Researcher: The target is ABC-three component system middle component 6, from Gammaproteobacteria.

Target sequence: MITIDSDPIINPFYLGAAIISELASSDFTEMEIDELYNLVKEKFDISYEIFACALDWLYIIGVIDLNSDGCIEYAAV

Starting minibinder: SALIYQLKLLKALKRKGLIEVPDDPEEVKNLIFDAMVEVLEEMGITSETPEDVREFVDDAFDILGDNWLIFLRALKNAVAN

A model of the two together, with the target as the first chain:
């Protein structure tokens, strides 16, 4: 069985799905990076490095943006 | 690295017709599976088998639930630009 903390090359796709699920299930317009990490870590026990890779993926495909306060915004446009 | 894989994945998705794929989760999953396996082979990565990739794709869509269309539309926009 493949765990969430296995290969970071494939895991950004899977972990990005997990992050989207957390963002969509909350009534959230923006969130601090550390706050989102704590929510995701609670469910998936992942390192911050792997989490950051997943955020990069979501930023590249336009799901999230980072505002001037260092908060993550859900950019579902 | 993860960035190189991610960029190659987007190119593979475009080549396989992601922009034109119907809003059918099984067709989308199969297209993504094919693209991921193709990029792993291209990069010479053997640590993840096609069975591993299939499981990752299935699990990702299970986690997404109703949000999979949001994910698909983001991917389509990324490969179009």
């Amino acid at each position: 069985m493949i765990t969430i903390d296995s290969d970071p090359i494939i895991n950004p796709f899977y972990l990005g799905a997990a992050i989207i699920s957390e963002l969509a299930s909350s009534d959230f317009t923006e969130m601090e990076i550390d706050e989102l990490y704590n929510l995701v870590k609670e469910k998936f026990d992942i390192s911050y490095e792997i989490f950051a890779c997943a955020l990069d993926w979501l930023y590249i495909i336009g799901v999230i943006d980072l505002n001037s306060d260092g908060c993550i915004e859900y950019a579902a446009v | 690295s993860a960035l190189i894989y991610q960029l190659k994945l987007l190119k593979a998705l475009k080549r396989k017709g992601l922009i034109e794929v119907p809003d059918d989760p099984e067709e989308v999953k199969n297209l993504i599976f094919d693209a991921m396996v193709e990029v792993l082979e291209e990069m010479g990565i053997t640590s993840e088998t096609p069975e591993d990739v299939r499981e990752f794709v299935d699990d990702a869509f299970d986690i997404l639930g109703d949000n999979w269309l949001i994910f698909l539309r983001a991917l389509k926009n990324a490969v179009a630009n």

Modeller: All structures and outcomes here are computed predictions, and none has been tested experimentally.

Researcher: Is glutamate in place of the binder's Asp52 good or bad for binding?

Modeller: Neither, by prediction. This helix 3 residue rests against the target's Ile2 either way. The longer side chain keeps the same charge and finds no new partner, so the starting design remains the parent.

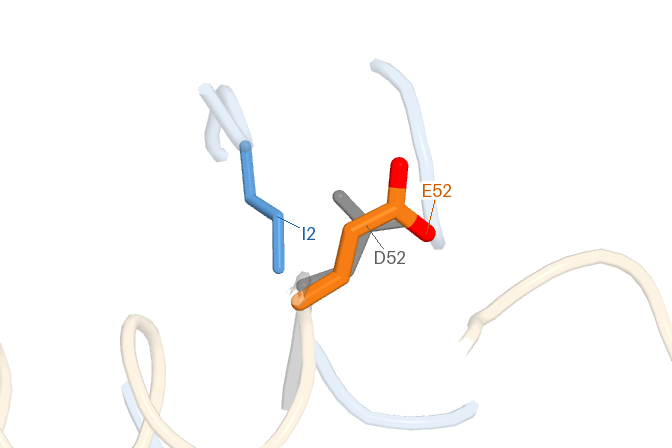
Glutamate in place of binder Asp52 beside target Ile2, with the old side chain gray, the new one orange and the target blue. Only one of the repeated predictions is pictured each time, with dashes for its possible hydrogen bonds; a bond that most other predictions lack is treated as absent in the text.

Researcher: Would phenylalanine in place of the parent's Tyr5, with serine in place of Ala60, raise or lower binding?

Modeller: Raise it, the predictions say. Without its hydroxyl, the helix 1 ring touches target Ile10 as well as Ile9, which plausibly suits those nonpolar neighbours. Ser60, in helix 3, stays against target Phe13 and Tyr14, while binder Leu9 gains contact with Phe13. Either mutation could be responsible, and both carry forward in the new parent.

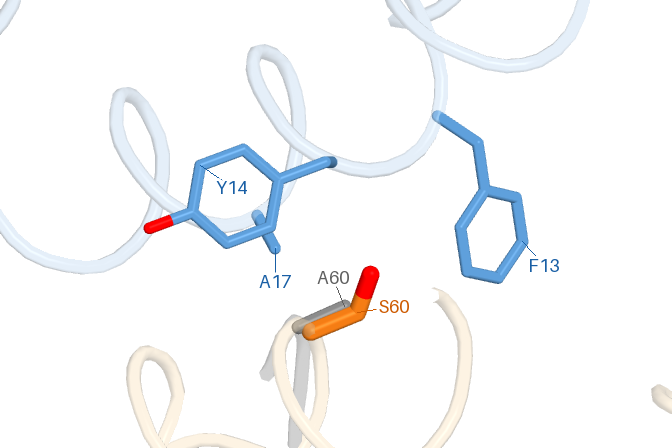
Serine in place of binder Ala60, with target Phe13, Tyr14 and Ala17.

Researcher: Can a candidate with tryptophan in place of Leu10 and leucine in place of Ile63 out-bind the parent?

Modeller: No, it is predicted to fall far short. In the parent, Leu10 meets target Trp57, while Ile63 nestles among target Tyr14, Ala17, Ala18 and Phe44 and makes a backbone hydrogen bond to Ser21. Extra bulk or different branching might spoil those fits, but the candidate cannot be placed reliably on the target, so its contacts are unknown.

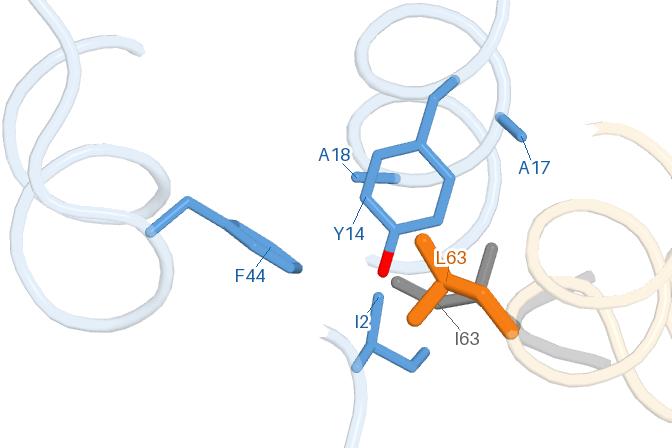
Leucine in place of binder Ile63, with target Tyr14, Ala17, Ala18 and Phe44.

Researcher: Could asparagine in place of Ser1 and methionine in place of Asp59 boost the binder's affinity?

Modeller: No, predicted binding stays level. The binder's first residue only grazes target Ile9 in either form. Met59, in helix 3, keeps the aspartate's contact with target Tyr14 and also reaches Ile2, with no evident benefit.

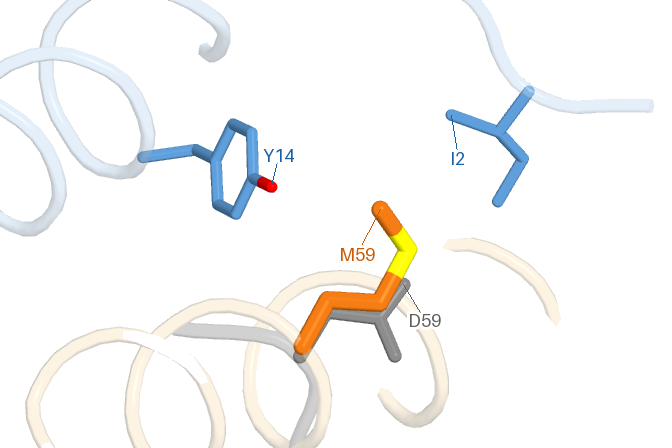
Methionine in place of binder Asp59, with target Ile2 and Tyr14.

Researcher: With tryptophan in place of Ser1 and leucine in place of Phe56, does the binder become less sticky?

Modeller: No, it is modelled as about equally sticky. Trp1 settles against target Ile9. Leu56, in helix 3, retains target Ile10, Asn11 and Tyr14 and adds Phe13, suggesting that this position can do without an aromatic ring. Neither mutation is kept.

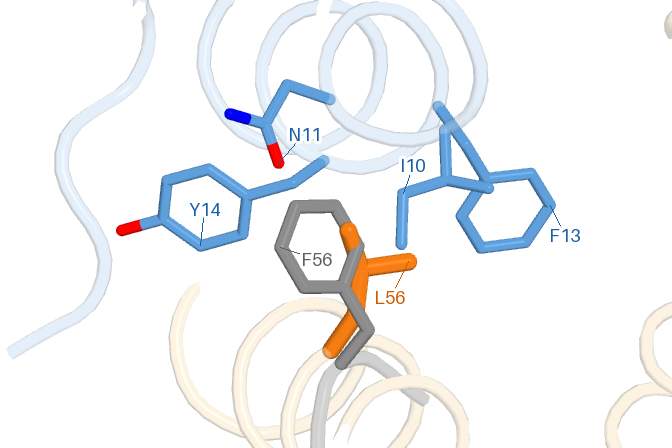
Leucine in place of binder Phe56, with target Ile10, Asn11, Phe13 and Tyr14.

Researcher: Good or bad for the binder: glutamate in place of Leu3 and valine in place of Ala74?

Modeller: Bad for predicted binding. Glu3 gives up the leucine's faint touch on target Ile60. Val74, in helix 4, extends from target Ile61 to Val63 and Ala76, but binder Leu9 loses target Phe13 and binder Phe71 loses target Trp57. The added packing may not make up for losses on those aromatic rings.

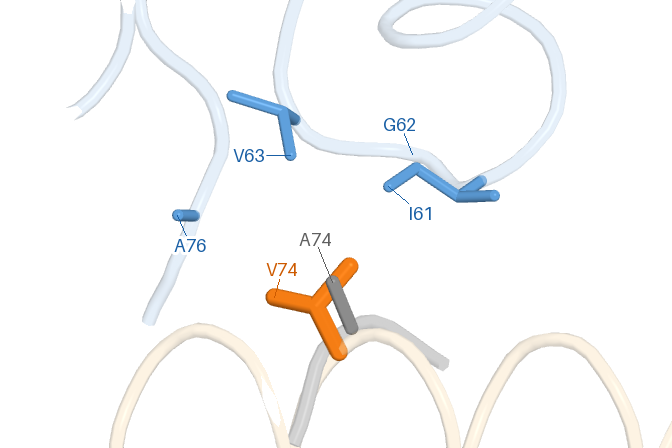
Valine in place of binder Ala74, with target Ile61, Gly62, Val63 and Ala76.

Researcher: Would tryptophan in place of both Val53 and Ala74 in the parent raise or lower binding?

Modeller: It is expected to lower it. Trp53 reaches target Asn11, where valine had no lasting contact. Trp74 leaves target Ile61 for Gly62, Val63, Ala75 and Val77. Meanwhile, binder Phe5, Glu48 and Phe56 all lose target Ile10, so the large rings may disturb how the binder sits.

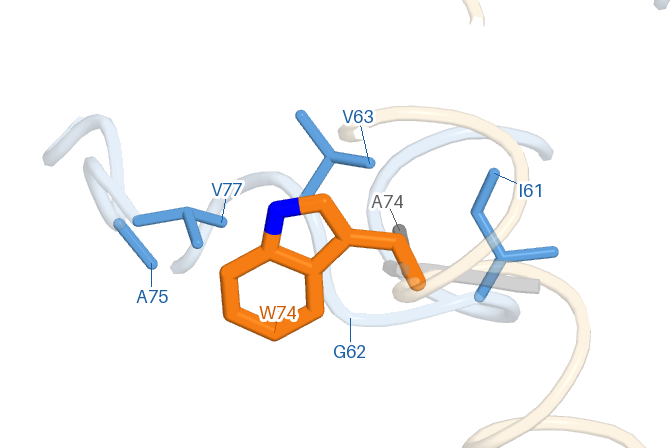
Tryptophan in place of binder Ala74, with target Ile61, Gly62, Val63, Ala75 and Val77.

Researcher: Can a candidate with valine in place of Ile45 and tyrosine in place of Arg73 beat the parent?

Modeller: No, the prediction is roughly a tie. Shortening the loop residue at 45 leaves it just brushing target Ile9, and Tyr73, in helix 4, drops the arginine's marginal contact with target Val77. Neither contact seems decisive, and the parent stands.

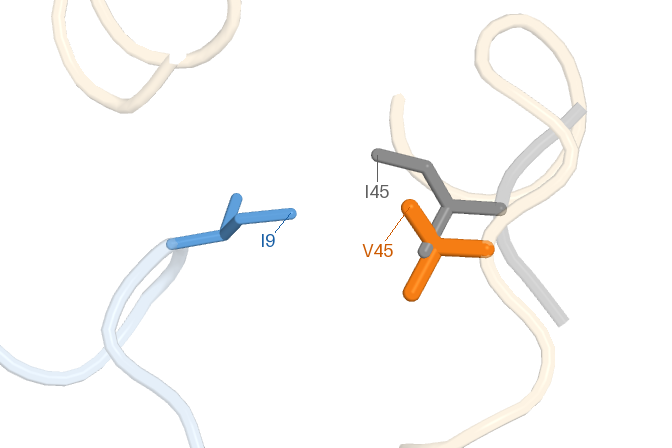
Valine in place of binder Ile45, with target Ile9.

Researcher: Could leucine in place of Ile32 and valine in place of Met36 strengthen the binder's hold?

Modeller: No, they reduce computed binding. Both parent residues reach from helix 2 to target Phe13. Leu32 still does, but Val36 has no stable contact, probably because it is too short. Binder Ser60 also loses that ring, leaving it less well covered.

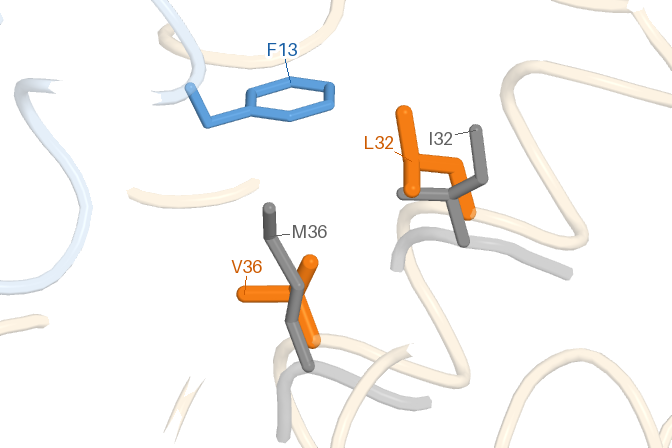
Leucine in place of binder Ile32 and valine in place of Met36, with target Phe13.

Researcher: With tryptophan in place of Phe5 and valine in place of Leu10, is the binder less sticky?

Modeller: Yes, less sticky by prediction. Trp5 keeps target Ile9 but trades Ile10 for Pro8 and Pro12. Val10 still meets target Trp57, though binder Phe71 no longer does. A larger ring and a shorter aliphatic side chain may together seat helix 1 less well.

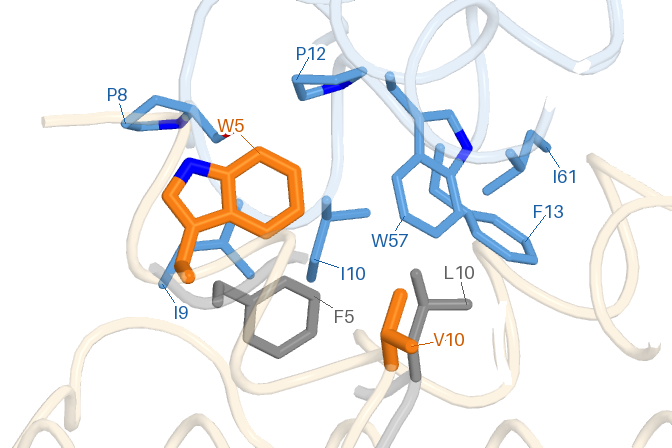
Tryptophan in place of binder Phe5 and valine in place of Leu10, with target residues including Pro8, Ile9, Ile10, Pro12 and Trp57.

Researcher: Is leucine in place of the binder's Phe71 good or bad for binding?

Modeller: Good, according to the predictions, and this candidate becomes the parent. The helix 4 phenylalanine touches target Phe13, Ile20, Trp57 and Ile61, whereas leucine keeps only Phe13 and Ile20. However, binder Ile70 now meets target Ile20, and binder Leu40 meets target Ile10. The smaller nonpolar side chain may let the surrounding surfaces fit together more comfortably.

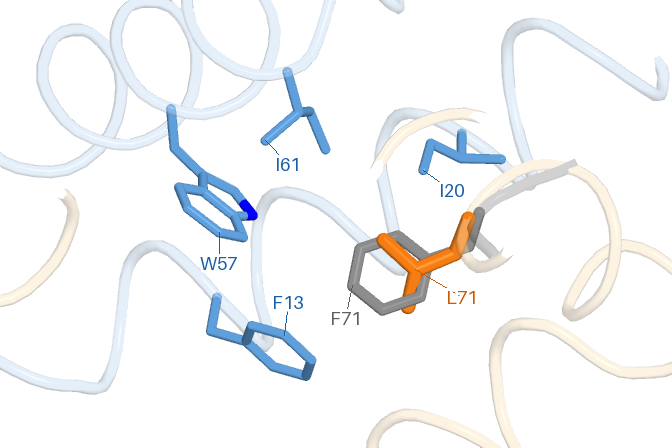
Leucine in place of binder Phe71, with target Phe13, Ile20, Trp57 and Ile61.

Researcher: Relative to this parent, would valine in place of Asp59 and glutamate in place of Ile70 raise or lower binding?

Modeller: Lower it sharply, as modelled. Val59 stays on target Tyr14, but Glu70 abandons target Ile20 and merely skims Tyr74 and Val77. The binder shifts, and its Leu71 loses Ile20 too. A charge replacing hydrophobic packing is a plausible cause, though the valine may contribute.

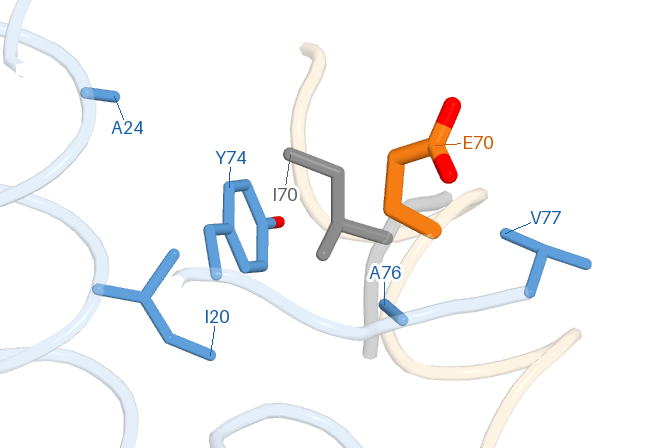
Glutamate in place of binder Ile70, with target Ile20, Ala24, Tyr74, Ala76 and Val77.

Researcher: Can a candidate with methionine in place of Arg73 and isoleucine in place of Ala78 out-bind the parent?

Modeller: No, its predicted binding is far weaker. Both helix 4 positions keep their target partners, Val77 and Ile61 respectively. Elsewhere, binder Leu10 loses target Trp57 and binder Ile63 loses target Ala18. Isoleucine may be too bulky for the alanine's space, disturbing packing farther away.

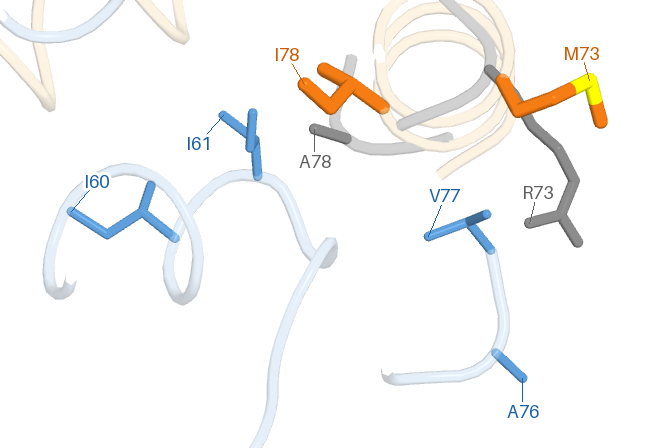
Isoleucine in place of binder Ala78 and methionine in place of Arg73, with target Ile60, Ile61, Ala76 and Val77.

Researcher: Could tryptophan in place of Phe5 and lysine in place of Phe56 boost the binder's affinity?

Modeller: No, they are expected to reduce it. Trp5 again loses target Ile10 and picks up Pro12. Phe56 covers target Ile10, Asn11, Phe13 and Tyr14, while lysine scarcely reaches Tyr14. Its charge may suit this largely nonpolar patch poorly, but either mutation could account for the decline.

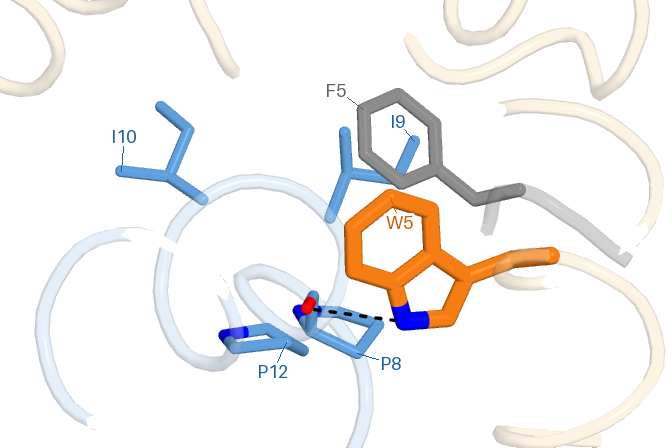
Tryptophan in place of binder Phe5, with target Pro8, Ile9, Ile10 and Pro12.

Researcher: Does tyrosine in place of Asp59 make the binder less sticky?

Modeller: No, it is about equally sticky in the predictions. Like methionine earlier, tyrosine keeps target Tyr14 and adds Ile2. Reaching that isoleucine appears to offer little, so the parent keeps its aspartate.

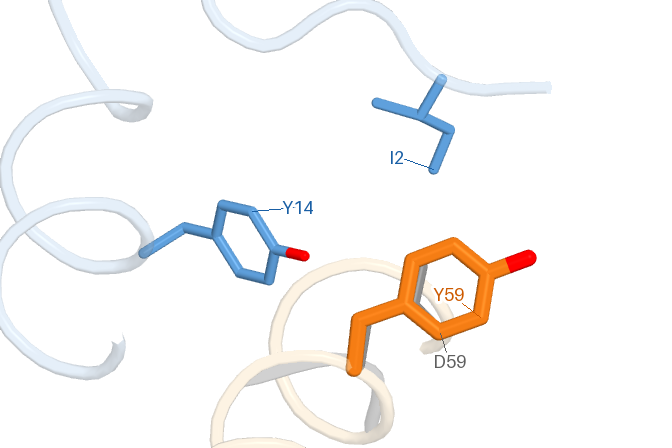
Tyrosine in place of binder Asp59, with target Ile2 and Tyr14.

Researcher: Good or bad for the binder: asparagine in place of both Gln6 and Phe56?

Modeller: Good for predicted binding, and both pass into the new parent. Asn6 stays against target Trp57. Asn56 gives up the ring's broad packing but still touches target Ile10 and hydrogen-bonds to its backbone. Binder Leu7 gains target Ile60, binder Leu9 regains target Phe13, and binder Glu48 no longer lies near the like-charged target Asp7. The hydrogen bond, helix 1 packing and reduced repulsion could all help, and neither mutation can be credited alone.

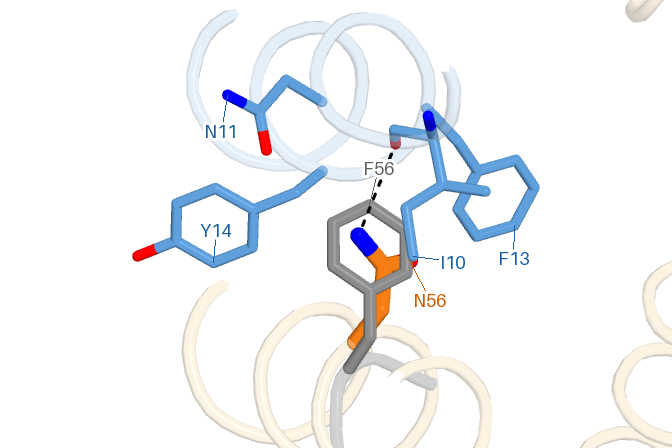
Asparagine in place of binder Phe56, with target Ile10, Asn11, Phe13 and Tyr14.

Researcher: Would proline in place of the parent's Leu7, with valine in place of Leu71, raise or lower binding?

Modeller: Lower it greatly, by prediction. Pro7 loses target Ile60 and, lacking a backbone amide hydrogen, may distort helix 1. Val71 swaps target Ile20 for Phe13. Binder Asn6 gains hydrogen bonds to target Asp56 and the Cys53 backbone, but its neighbours Phe5, Leu9 and Leu10 each lose packing.

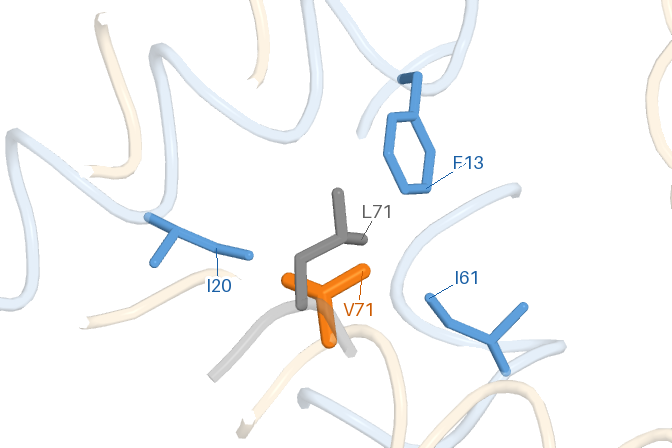
Valine in place of binder Leu71, with target Phe13, Ile20 and Ile61.

Researcher: Can a candidate with isoleucine in place of both Phe5 and Ser60 out-bind the parent?

Modeller: No, it is computed to fall far behind. Ile5 keeps target Ile9 but exchanges Ile10 for Pro8. The binder's Ile60 still meets target Phe13 and Tyr14, yet binder Asn56 loses its hydrogen bond and binder Ile63 loses target Phe44. A bulky, branched residue at 60 may push helix 3 out of position.

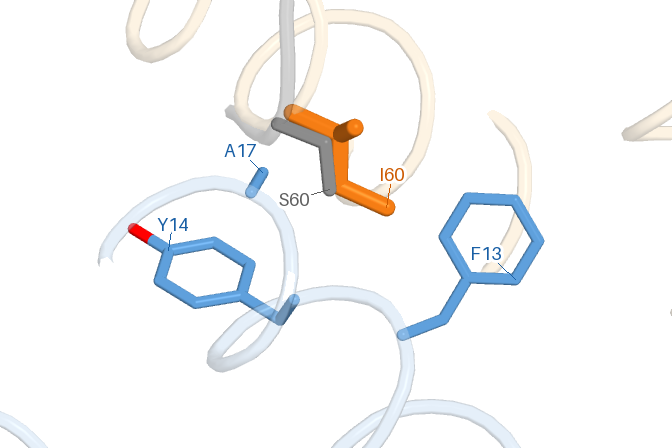
Isoleucine in place of binder Ser60, with target Phe13, Tyr14 and Ala17.

Researcher: Could glutamate in place of Ile19 and isoleucine in place of Met36 tighten the binder's grip?

Modeller: No, predicted binding drops steeply. Ile36 loses target Phe13, as valine did, and only grazes Asn11. The hydrogen bond from binder Asn56 also disappears. Loop position 19 has no persistent target contact in either form, so contacts cannot explain any part it plays.

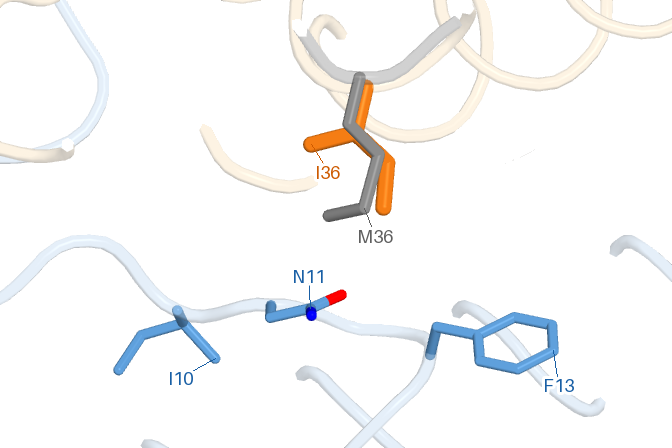
Isoleucine in place of binder Met36, with target Ile10, Asn11 and Phe13.

Researcher: Which candidate ranks highest overall?

Modeller: The one with phenylalanine in place of Tyr5, asparagine in place of Gln6 and Phe56, serine in place of Ala60 and leucine in place of Phe71. It is predicted to bind far better than the start, and its interface is modelled with confidence.

Its sequence: SALIFNLKLLKALKRKGLIEVPDDPEEVKNLIFDAMVEVLEEMGITSETPEDVRENVDDSFDILGDNWLILLRALKNAVAN

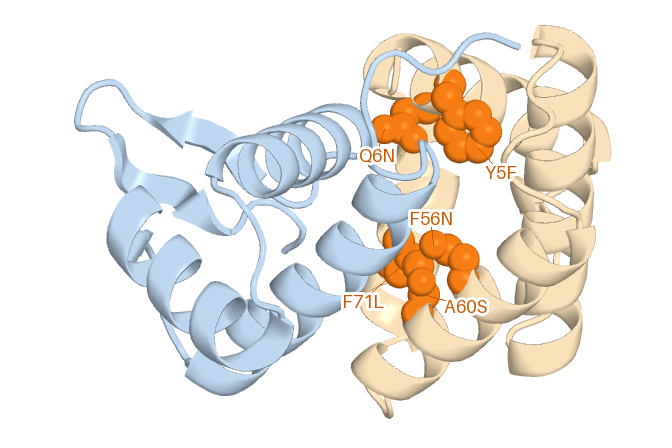
The whole final complex, with the target pale blue, the binder pale orange and side chains that differ from the start as orange spheres.

Researcher: What does this target want from a binder?

Modeller: The predictions favor closely fitted, mostly nonpolar packing. In helix 1, that means phenylalanine at 5 against target Ile9 and Ile10, with leucines at 7, 9 and 10 across target Phe13, Trp57, Ile60 and Ile61. From helix 2, Ile32 and the long, flexible Met36 cover target Phe13. Binder Ile63 fits among target Tyr14, Ala17, Ala18 and Phe44, while binder Leu64, Ile70 and Leu71 gather around target Ile20. Binder Leu75 and the small alanines at 74 and 78 meet target Ile61.

Compact polar residues have a place too: Asn56 at the target's Ile10 backbone, Asn6 beside its Trp57, and Ser60 against its Phe13 and Tyr14. Extra contact from binder positions 1 and 59 brings no predicted gain.

The predictions argue against tryptophan at 5, proline at 7, short branched residues at 36, lysine at 56, glutamate at 70, and added bulk at 60, 74 or 78. Those cautions are inferred from paired mutations, whereas the preference for leucine over phenylalanine at 71 rests on a mutation made alone.